# Mutating an antibody Fv against a HEPN domain-containing protein

The target is a HEPN domain-containing protein from unclassified Bacteroidota.

Target sequence: MKEVRPQEWIEIAYSRLEDAQFLLVDERVRTGTAQVYFAVYYACRALLEEEDFYFERHASVTGNVGRVTRYRERLDTSFPTAMQYRREQCDYELFAPDPDDADRWCRKAERFIERAETLL

Starting Fv, numbered sequentially along each chain: VH: QVQLQQSGAELVKPGASVKISCKASGYNFTMYSINWVKQRPGKGLEWIGQISSRSGYTNYNGKFKGKATLTADKSSSTAYMQFSSLTSEDSAVYFCARSRALISAYFDYWGQGTTLTVSS VL: DIQMTQTTSSLSASLGDRVSISCRASQDISKYLNWYQQKPDGTVKLLIHYADTLASGVPSRFSGSGFGTDYSLTITNLEQEDIATYFCQQDRSAPFTFGAGTKLEIK

In silico complex, binder last:
Amino acid sequence: MKEVRPQEWIEIAYSRLEDAQFLLVDERVRTGTAQVYFAVYYACRALLEEEDFYFERHASVTGNVGRVTRYRERLDTSFPTAMQYRREQCDYELFAPDPDDADRWCRKAERFIERAETLL
Amino acid sequence: QVQLQQSGAELVKPGASVKISCKASGYNFTMYSINWVKQRPGKGLEWIGQISSRSGYTNYNGKFKGKATLTADKSSSTAYMQFSSLTSEDSAVYFCARSRALISAYFDYWGQGTTLTVSS
Amino acid sequence: DIQMTQTTSSLSASLGDRVSISCRASQDISKYLNWYQQKPDGTVKLLIHYADTLASGVPSRFSGSGFGTDYSLTITNLEQEDIATYFCQQDRSAPFTFGAGTKLEIK
Repeated sequence: MKEVRPQEWIEIAYSRLEDAQFLLVDERVRTGTAQVYFAVYYACRALLEEEDFYFERHASVTGNVGRVTRYRERLDTSFPTAMQYRREQCDYELFAPDPDDADRWCRKAERFIERAETLL
Repeated sequence: QVQLQQSGAELVKPGASVKISCKASGYNFTMYSINWVKQRPGKGLEWIGQISSRSGYTNYNGKFKGKATLTADKSSSTAYMQFSSLTSEDSAVYFCARSRALISAYFDYWGQGTTLTVSS
Repeated sequence: DIQMTQTTSSLSASLGDRVSISCRASQDISKYLNWYQQKPDGTVKLLIHYADTLASGVPSRFSGSGFGTDYSLTITNLEQEDIATYFCQQDRSAPFTFGAGTKLEIK
């Protein structure tokens, strides 16, 4: 079984965040938004695995962070599921989000990942 | 212990080029960005630009485009800033500073500074 | 470009005092505001990021506050080692700009 430590998931989260930043600067808002979602997803995976919770499906990863009390008290645990919805909209729609919204989500994602790292 | 060690003071003539180094230690160089900041007496601090140590992506203050070139060498954990066509206005102390990501530009560790004097 | 203004260029206070240093942005920066300390020997360190988050290793007598365009750094129980110049900086959008600095002296 592949073993990835929670801090290694955080490093992957930051790598995805950098990809999002590149794409948003290049005005590729749909793809950039998807990378913001993945950055948040990997931070959620780090948080859950720190508490010995393992999920195979993305929705279970993003949806269960708020069930851990200390995460719910210290993070915006509704943000991961919001980003999952926004990524799904980008995947199934020809419509791209407003660039200002995507920038704001990227900023929220960065702060979310920073706070998640402090909880590991 | 995170440390950014800069190359020594430079005295150069107008029109010359100079390359200032910033050697990183105590952390994973490829997971952060290096930023460069100019300080002239009485002029405060000016952000020159940043380079991602992971991808080599750069972002410049438009004031310094064409003047400064940022590079990074993963194998030596060293970032470089090269100036061309130096004038007396380039005389300053130059700092390198680390940030976690590109759009989050708060600088948690700074180099000691490199004094550049451009004199005829 | 977002302009950062520190209207007080220098400030004198006594040991043990409480002081506040103000910083204003030319537009809403949504708490993307950082504070740095530059000692007389030129060394620079981060004190506060995201308006009010204390950086690692910084004493709790430093605190930050603000929102929108108006921010402040507060130092309580001033100590001799607090002699420094204090800069604000926004990281809401590039180019990331700094205030002109506020020099703190202790009488």

All structures and outcomes here are computed, not measured.

## Design 1: VH L102F + VL A94S

With L102F + A94S, binding is expected to increase relative to the starting Fv. The contacts hardly explain this. In CDR-H3, Leu102 packs against target Glu18 and Phe22 and makes a backbone hydrogen bond to Gln21, whereas Phe102 only grazes Glu18 and Gln21. Position 94 in CDR-L3 has no steady contact either way, though VL Asp91 gains a salt bridge to target Arg107. This becomes the running best.

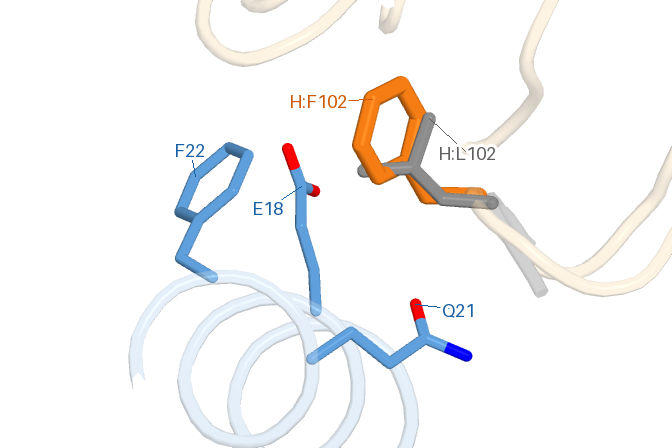
VH L102F near target Glu18, Gln21 and Phe22, with the old side chain gray, the new one orange and target residues blue. Throughout, dashed lines are the polar contacts of just the one model drawn; the discussion ignores those that don't recur across predictions.

## Design 2: VH S55Q + VH Y57V + VL Y32I

What S55Q + Y57V + Y32I does to predicted binding is reduce it sharply. In CDR-H2, Gln55 hydrogen-bonds to target Asp19 in place of Glu18, and Val57 still meets Phe22. In CDR-L1, Ile32 keeps target Arg107 but loses Arg111. Giving up two broad aromatic rings may be the cost.

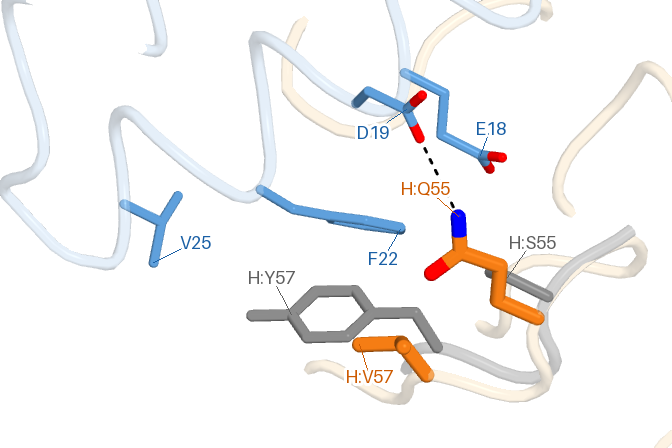
VH S55Q + Y57V beside target Glu18, Asp19, Phe22 and Val25.

## Design 3: VH S52D + VL Y32M + VL H49R

There is reason to expect that S52D + Y32M + H49R makes binding much weaker. No reliable pose emerges, so any explanation is tentative. Asp52 in CDR-H2 would put a negative charge beside target Glu18, Ser52's hydrogen-bond partner. Met32 removes a ring from target Arg107 and Arg111, while framework His49 has no steady contact to lose.

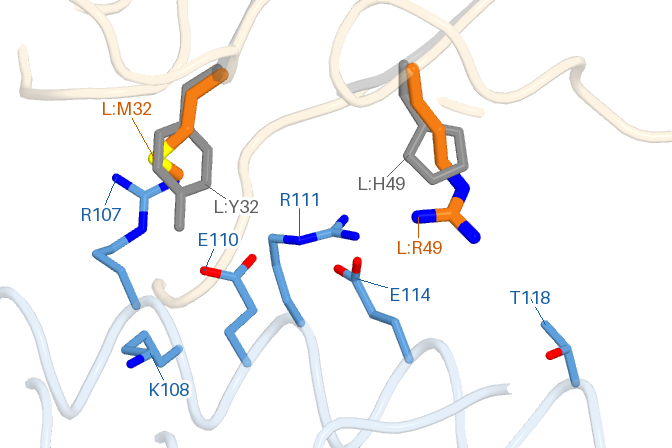
VL Y32M + H49R laid onto the earlier pose, near target Arg107, Arg111 and Glu114.

## Design 4: VH S52Y + VL Y50H

Once S52Y + Y50H is considered, binding is expected to fall below the running best. Tyr52 packs against target Glu18 and Phe22 but gives up serine's hydrogen bond, a plausible cause. His50 in CDR-L2 rests on target Arg111 as the tyrosine does.

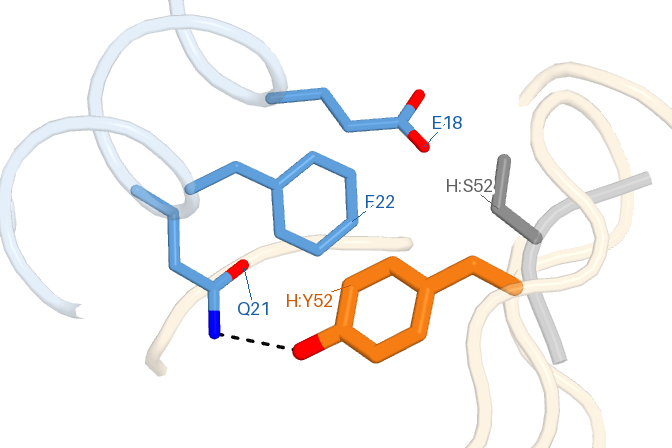
VH S52Y beside target Glu18, Gln21 and Phe22.

## Design 5: VH S55N + VH F102N

S55N + F102N lowers predicted binding. Asn55 trades a hydrogen bond with target Glu18 for packing on Phe22, and VH Arg54 leaves target Ser15. Asn102 skims Glu18 and Gln21 just as Phe102 does, so its contacts explain little.

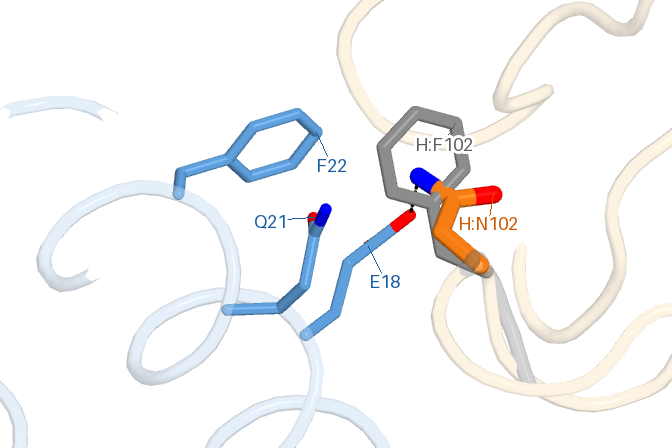
VH F102N near target Glu18, Gln21 and Phe22.

## Design 6: VH S52L + VH S104K

S52L + S104K can be expected to make binding far weaker, and the model finds no convincing pose. Leucine cannot replace Ser52's hydrogen bond to target Glu18. Ser104 in CDR-H3 bonds to both target Arg107 and Glu110, and a lysine there may be repelled by the arginine.

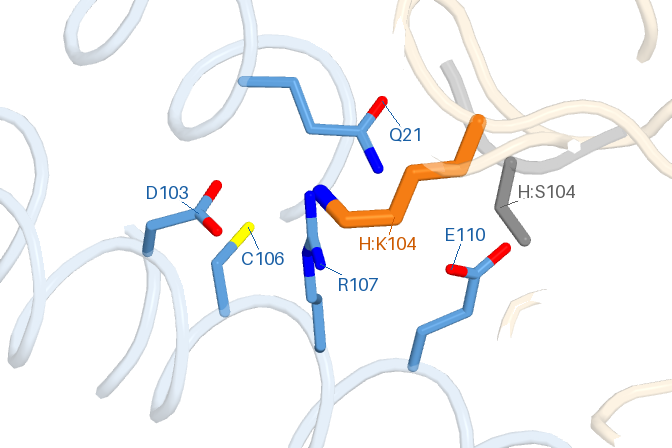
VH S104K with target Gln21, Arg107 and Glu110.

## Design 7: VH S104R + VH Y106I

With S104R + Y106I, binding is expected to decrease. Arg104 still packs on target Glu110, but loses serine's hydrogen bonds and brings like charge close to Arg107. Ile106, also in CDR-H3, lacks the hydroxyl that links tyrosine to target Glu114. Either change could be responsible.

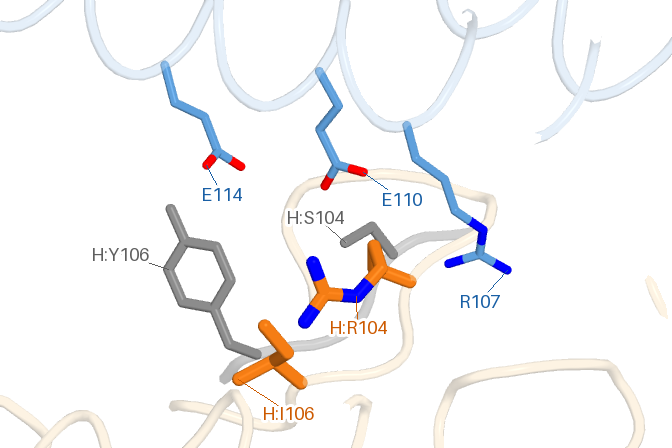
VH S104R + Y106I facing target Arg107, Glu110 and Glu114.

## Design 8: VH S52I + VH A101F + VH Y106W

What S52I + A101F + Y106W does to predicted binding is improve it. In CDR-H3, Ala101 touches only target Glu110, while Phe101 also reaches Tyr14, Leu17 and Gln21, suggesting that the ring fills unused space between helices. Trp106 packs on target Glu114 instead of hydrogen-bonding to it, and Ile52 swaps the Glu18 bond for packing on Phe22.

The VL Asp91 salt bridge disappears, as in several earlier designs, so it seems dispensable. All three mutations enter the running best, and none can be credited alone.

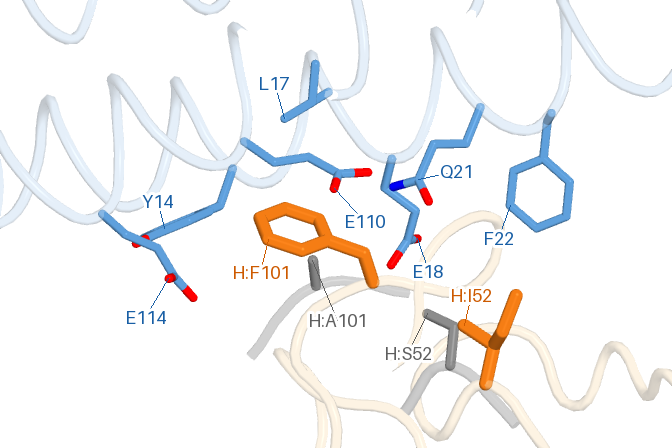
VH A101F + S52I among target Tyr14, Leu17, Glu18, Gln21, Phe22 and Glu110.

## Design 9: VH R54N + VL H49Y

There is reason to expect that R54N + H49Y makes binding neither stronger nor weaker. Asn54 in CDR-H2 forfeits arginine's salt bridge to target Glu18, while Tyr49 forms a hydrogen bond to Glu114, which histidine only brushes. The loss and gain may cancel, and neither mutation is kept.

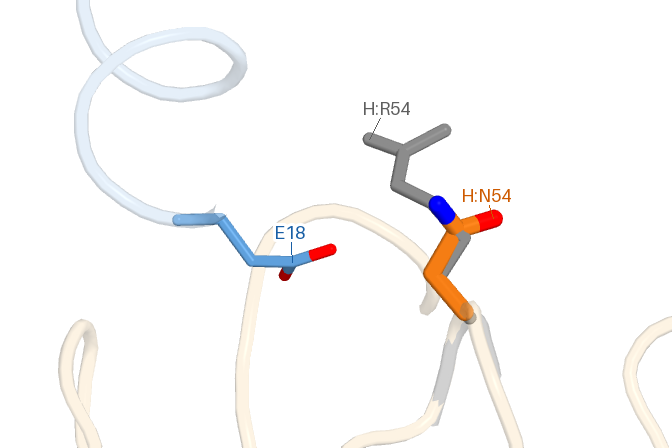
VH R54N beside target Glu18.

## Design 10: VH I52S + VL D52S

Once I52S + D52S is made, binding is expected to rise greatly. The restored VH Ser52 hydrogen-bonds to target Glu18 and still touches Phe22. Its CDR-H2 neighbours also engage: Arg54 with target Ser15, Ser55 with Phe22, and Asn59 with Val25. VH Phe101 loses target Gln21, and VL Tyr50 loses Arg111.

A small hydroxyl side chain probably lets CDR-H2 sit closer. VL position 52, in CDR-L2, has no steady contact before or after, but could act indirectly. This is the new running best.

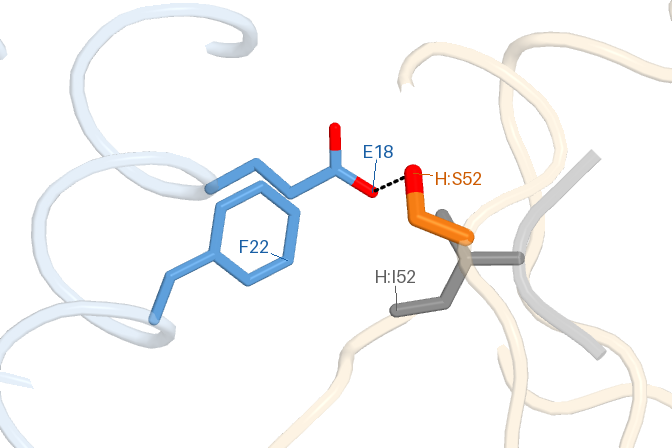
VH I52S against target Glu18 and Phe22.

## Design 11: VH Y57I + VH N59L + VH F102M

Y57I + N59L + F102M reduces predicted binding. Ile57 still packs on target Phe22 but loses tyrosine's hydrogen bond to its backbone. Leu59 meets target Val25 as asparagine does. Phe102 by now covers target Gln21, Phe22 and Val25, and methionine misses the valine. New polar contacts from VH Ser55 and Arg100 apparently do not compensate.

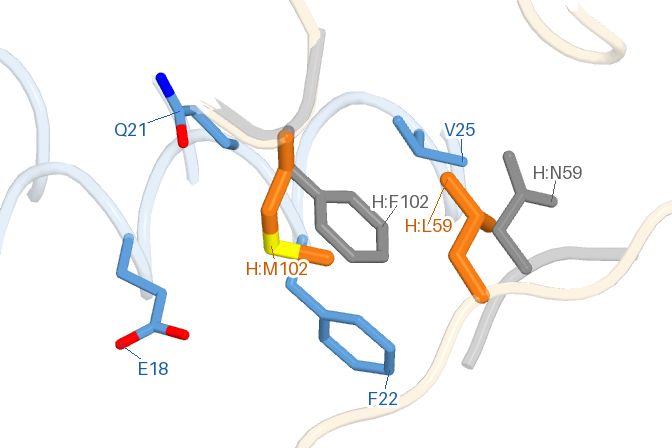
VH F102M + N59L near target Glu18, Gln21, Phe22 and Val25.

## Design 12: VH F102I + VH S104I

F102I + S104I should, by prediction, leave binding about level. Ile102 keeps target Gln21, Phe22 and Val25 and adds Glu18. Ile104 exchanges serine's hydrogen bonds for packing on target Gln21, Cys106, Arg107 and Glu110, plus a backbone bond to Gln21. The extra packing may offset the lost bonds, which include VH Ser52's to Glu18. The running best stays.

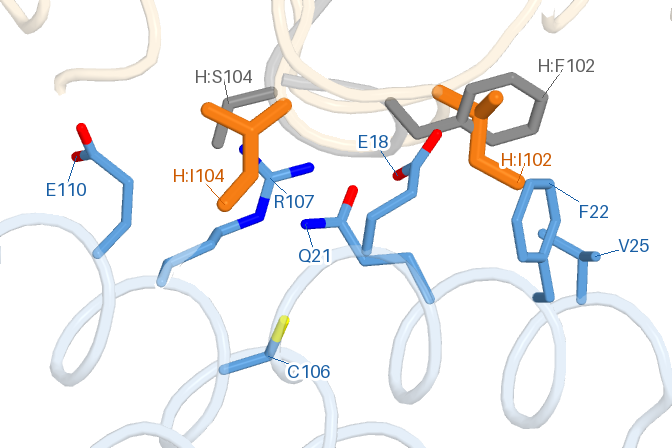
VH F102I + S104I with target Gln21, Phe22, Val25, Cys106, Arg107 and Glu110.

## Design 13: VH Y57L + VH N59T

With Y57L + N59T, binding is expected to drop steeply. Leu57 cannot hydrogen-bond to the backbone of target Phe22, and Thr59 scarcely reaches Val25. VH Ser52 and Ser55 also leave Phe22, and Phe102 leaves Val25, suggesting that this whole edge of the interface loosens.

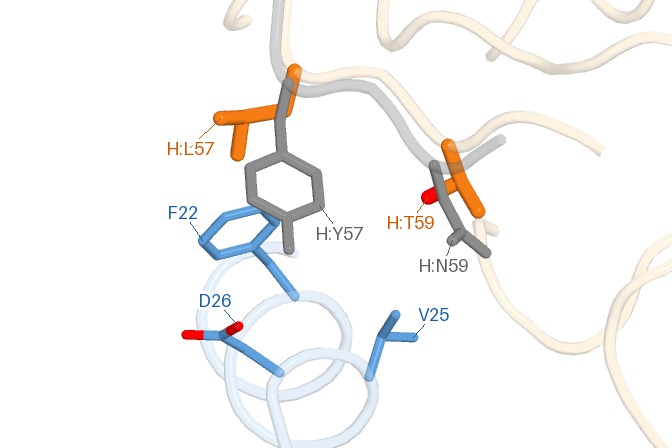
VH Y57L + N59T beside target Phe22, Val25 and Asp26.

## Design 14: VH N59S + VH F102V + VL Y32W

What N59S + F102V + Y32W does to predicted binding is reduce it. Ser59 and Val102 are both shorter than the residues they replace, and neither packs on target Val25 any longer. Trp32 preserves the contact with target Arg107, making the uncovered valine the likelier cause.

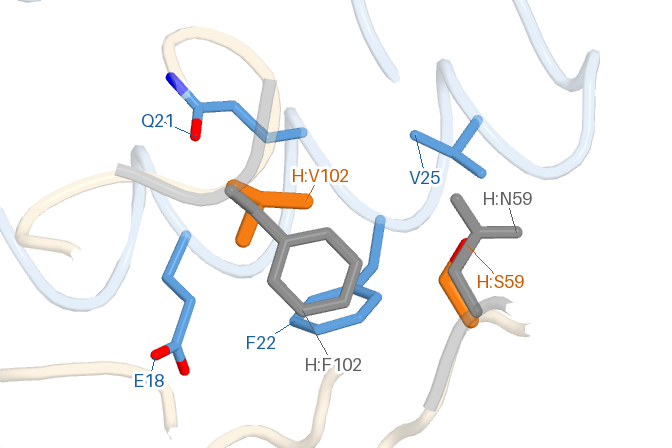
VH F102V + N59S near target Gln21, Phe22 and Val25.

## Design 15: VH Y57G + VH F102Y

There is reason to expect that Y57G + F102Y makes binding far weaker. Glycine removes both the ring packed on target Phe22 and the hydroxyl bonded to its backbone. Tyr102 retains target Gln21 and Phe22 but loses Val25, and VH Ile103 loses its backbone bond to Gln21.

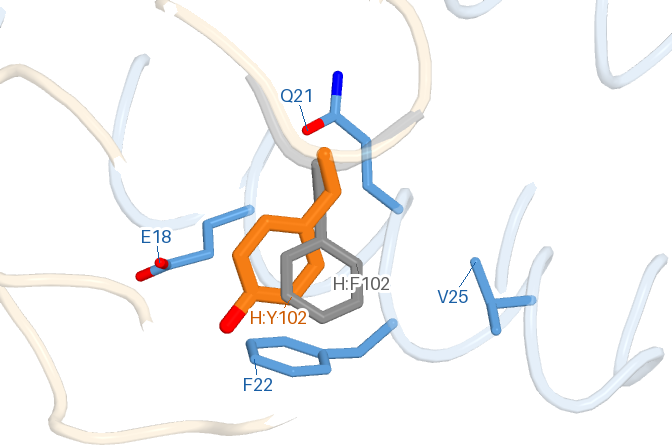
VH F102Y with target Glu18, Gln21, Phe22 and Val25.

## Design 16: VH F101L + VH I103F

Once F101L + I103F is considered, binding is expected to decrease. Leu101 gains target Glu18 and Gln21 but loses Glu114. In CDR-H3, Ile103 packs on target Cys106 and makes a backbone bond to Arg107, and Phe103 abandons both for Phe22 and Val25. The pose shifts and VH Ser52 loses its contacts, perhaps because the ring is too bulky for isoleucine's place.

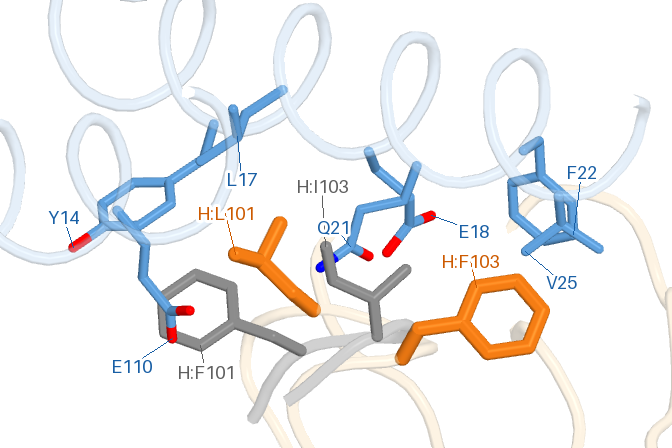
VH F101L + I103F among target Tyr14, Leu17, Gln21, Phe22, Val25 and Glu110.

## Design 17: VH S104G + VL R92Q

S104G + R92Q greatly reduces predicted binding. Arg92 in CDR-L3 forms salt bridges with target Asp100 and Asp103, which neutral glutamine cannot, and these probably outweigh its closeness to Arg107. Gly104 keeps only a backbone bond to target Glu110, and VH Ile103 slips from Cys106 and Arg107.

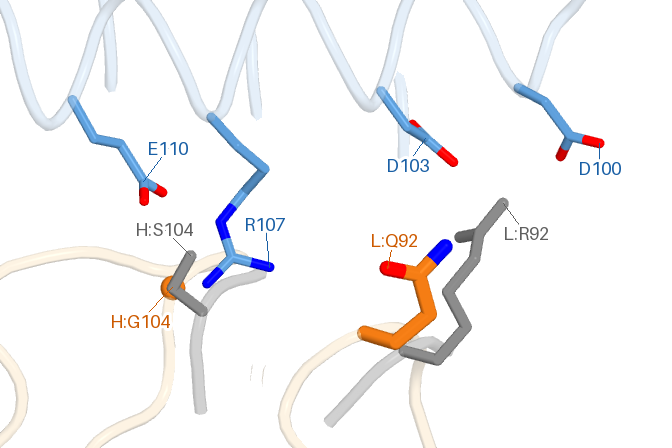
VL R92Q + VH S104G near target Asp100, Asp103, Arg107 and Glu110.

## The overall best

Design 10 is the best overall, with a confidently modelled interface and far stronger predicted binding than the start. It carries VH A101F + L102F + Y106W and VL D52S + A94S.

Final Fv: VH: QVQLQQSGAELVKPGASVKISCKASGYNFTMYSINWVKQRPGKGLEWIGQISSRSGYTNYNGKFKGKATLTADKSSSTAYMQFSSLTSEDSAVYFCARSRFFISAWFDYWGQGTTLTVSS VL: DIQMTQTTSSLSASLGDRVSISCRASQDISKYLNWYQQKPDGTVKLLIHYASTLASGVPSRFSGSGFGTDYSLTITNLEQEDIATYFCQQDRSSPFTFGAGTKLEIK

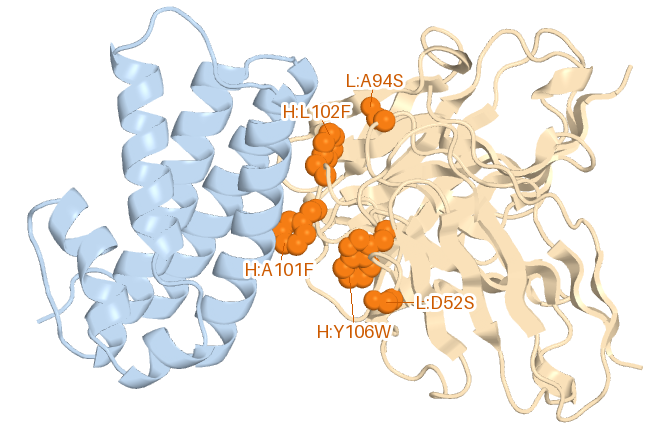
The final complex, with the target pale blue, the Fv pale orange and side chains that differ from the start as orange spheres.

## What this target wants from a binder

Mutations always came in groups, so preferences at single positions are inferences.

Along the target helix running through Tyr14 to Val25, the predictions favor a small hydroxyl at VH 52 for Glu18, tyrosine at VH 57 for Phe22, and asparagine at VH 59 for Val25. VH Arg54 pairs with target Glu18 and Asp19, though it may be replaceable.

In CDR-H3, they favor phenylalanine at 101 against target Tyr14 and Leu17, a hydrophobic residue at 102 that reaches Val25, and isoleucine at 103 against Gln21 and Cys106. Serine suits 104, and isoleucine is tolerated there alongside Ile102. In VL, they favor Tyr32 against target Arg107 and Arg92 for Asp100 and Asp103.

They disfavor bulk or negative charge at VH 52, losing the tyrosine at VH 57, positive charge at VH 104, and leaving target Val25 or the two aspartates near VL 92 without a partner.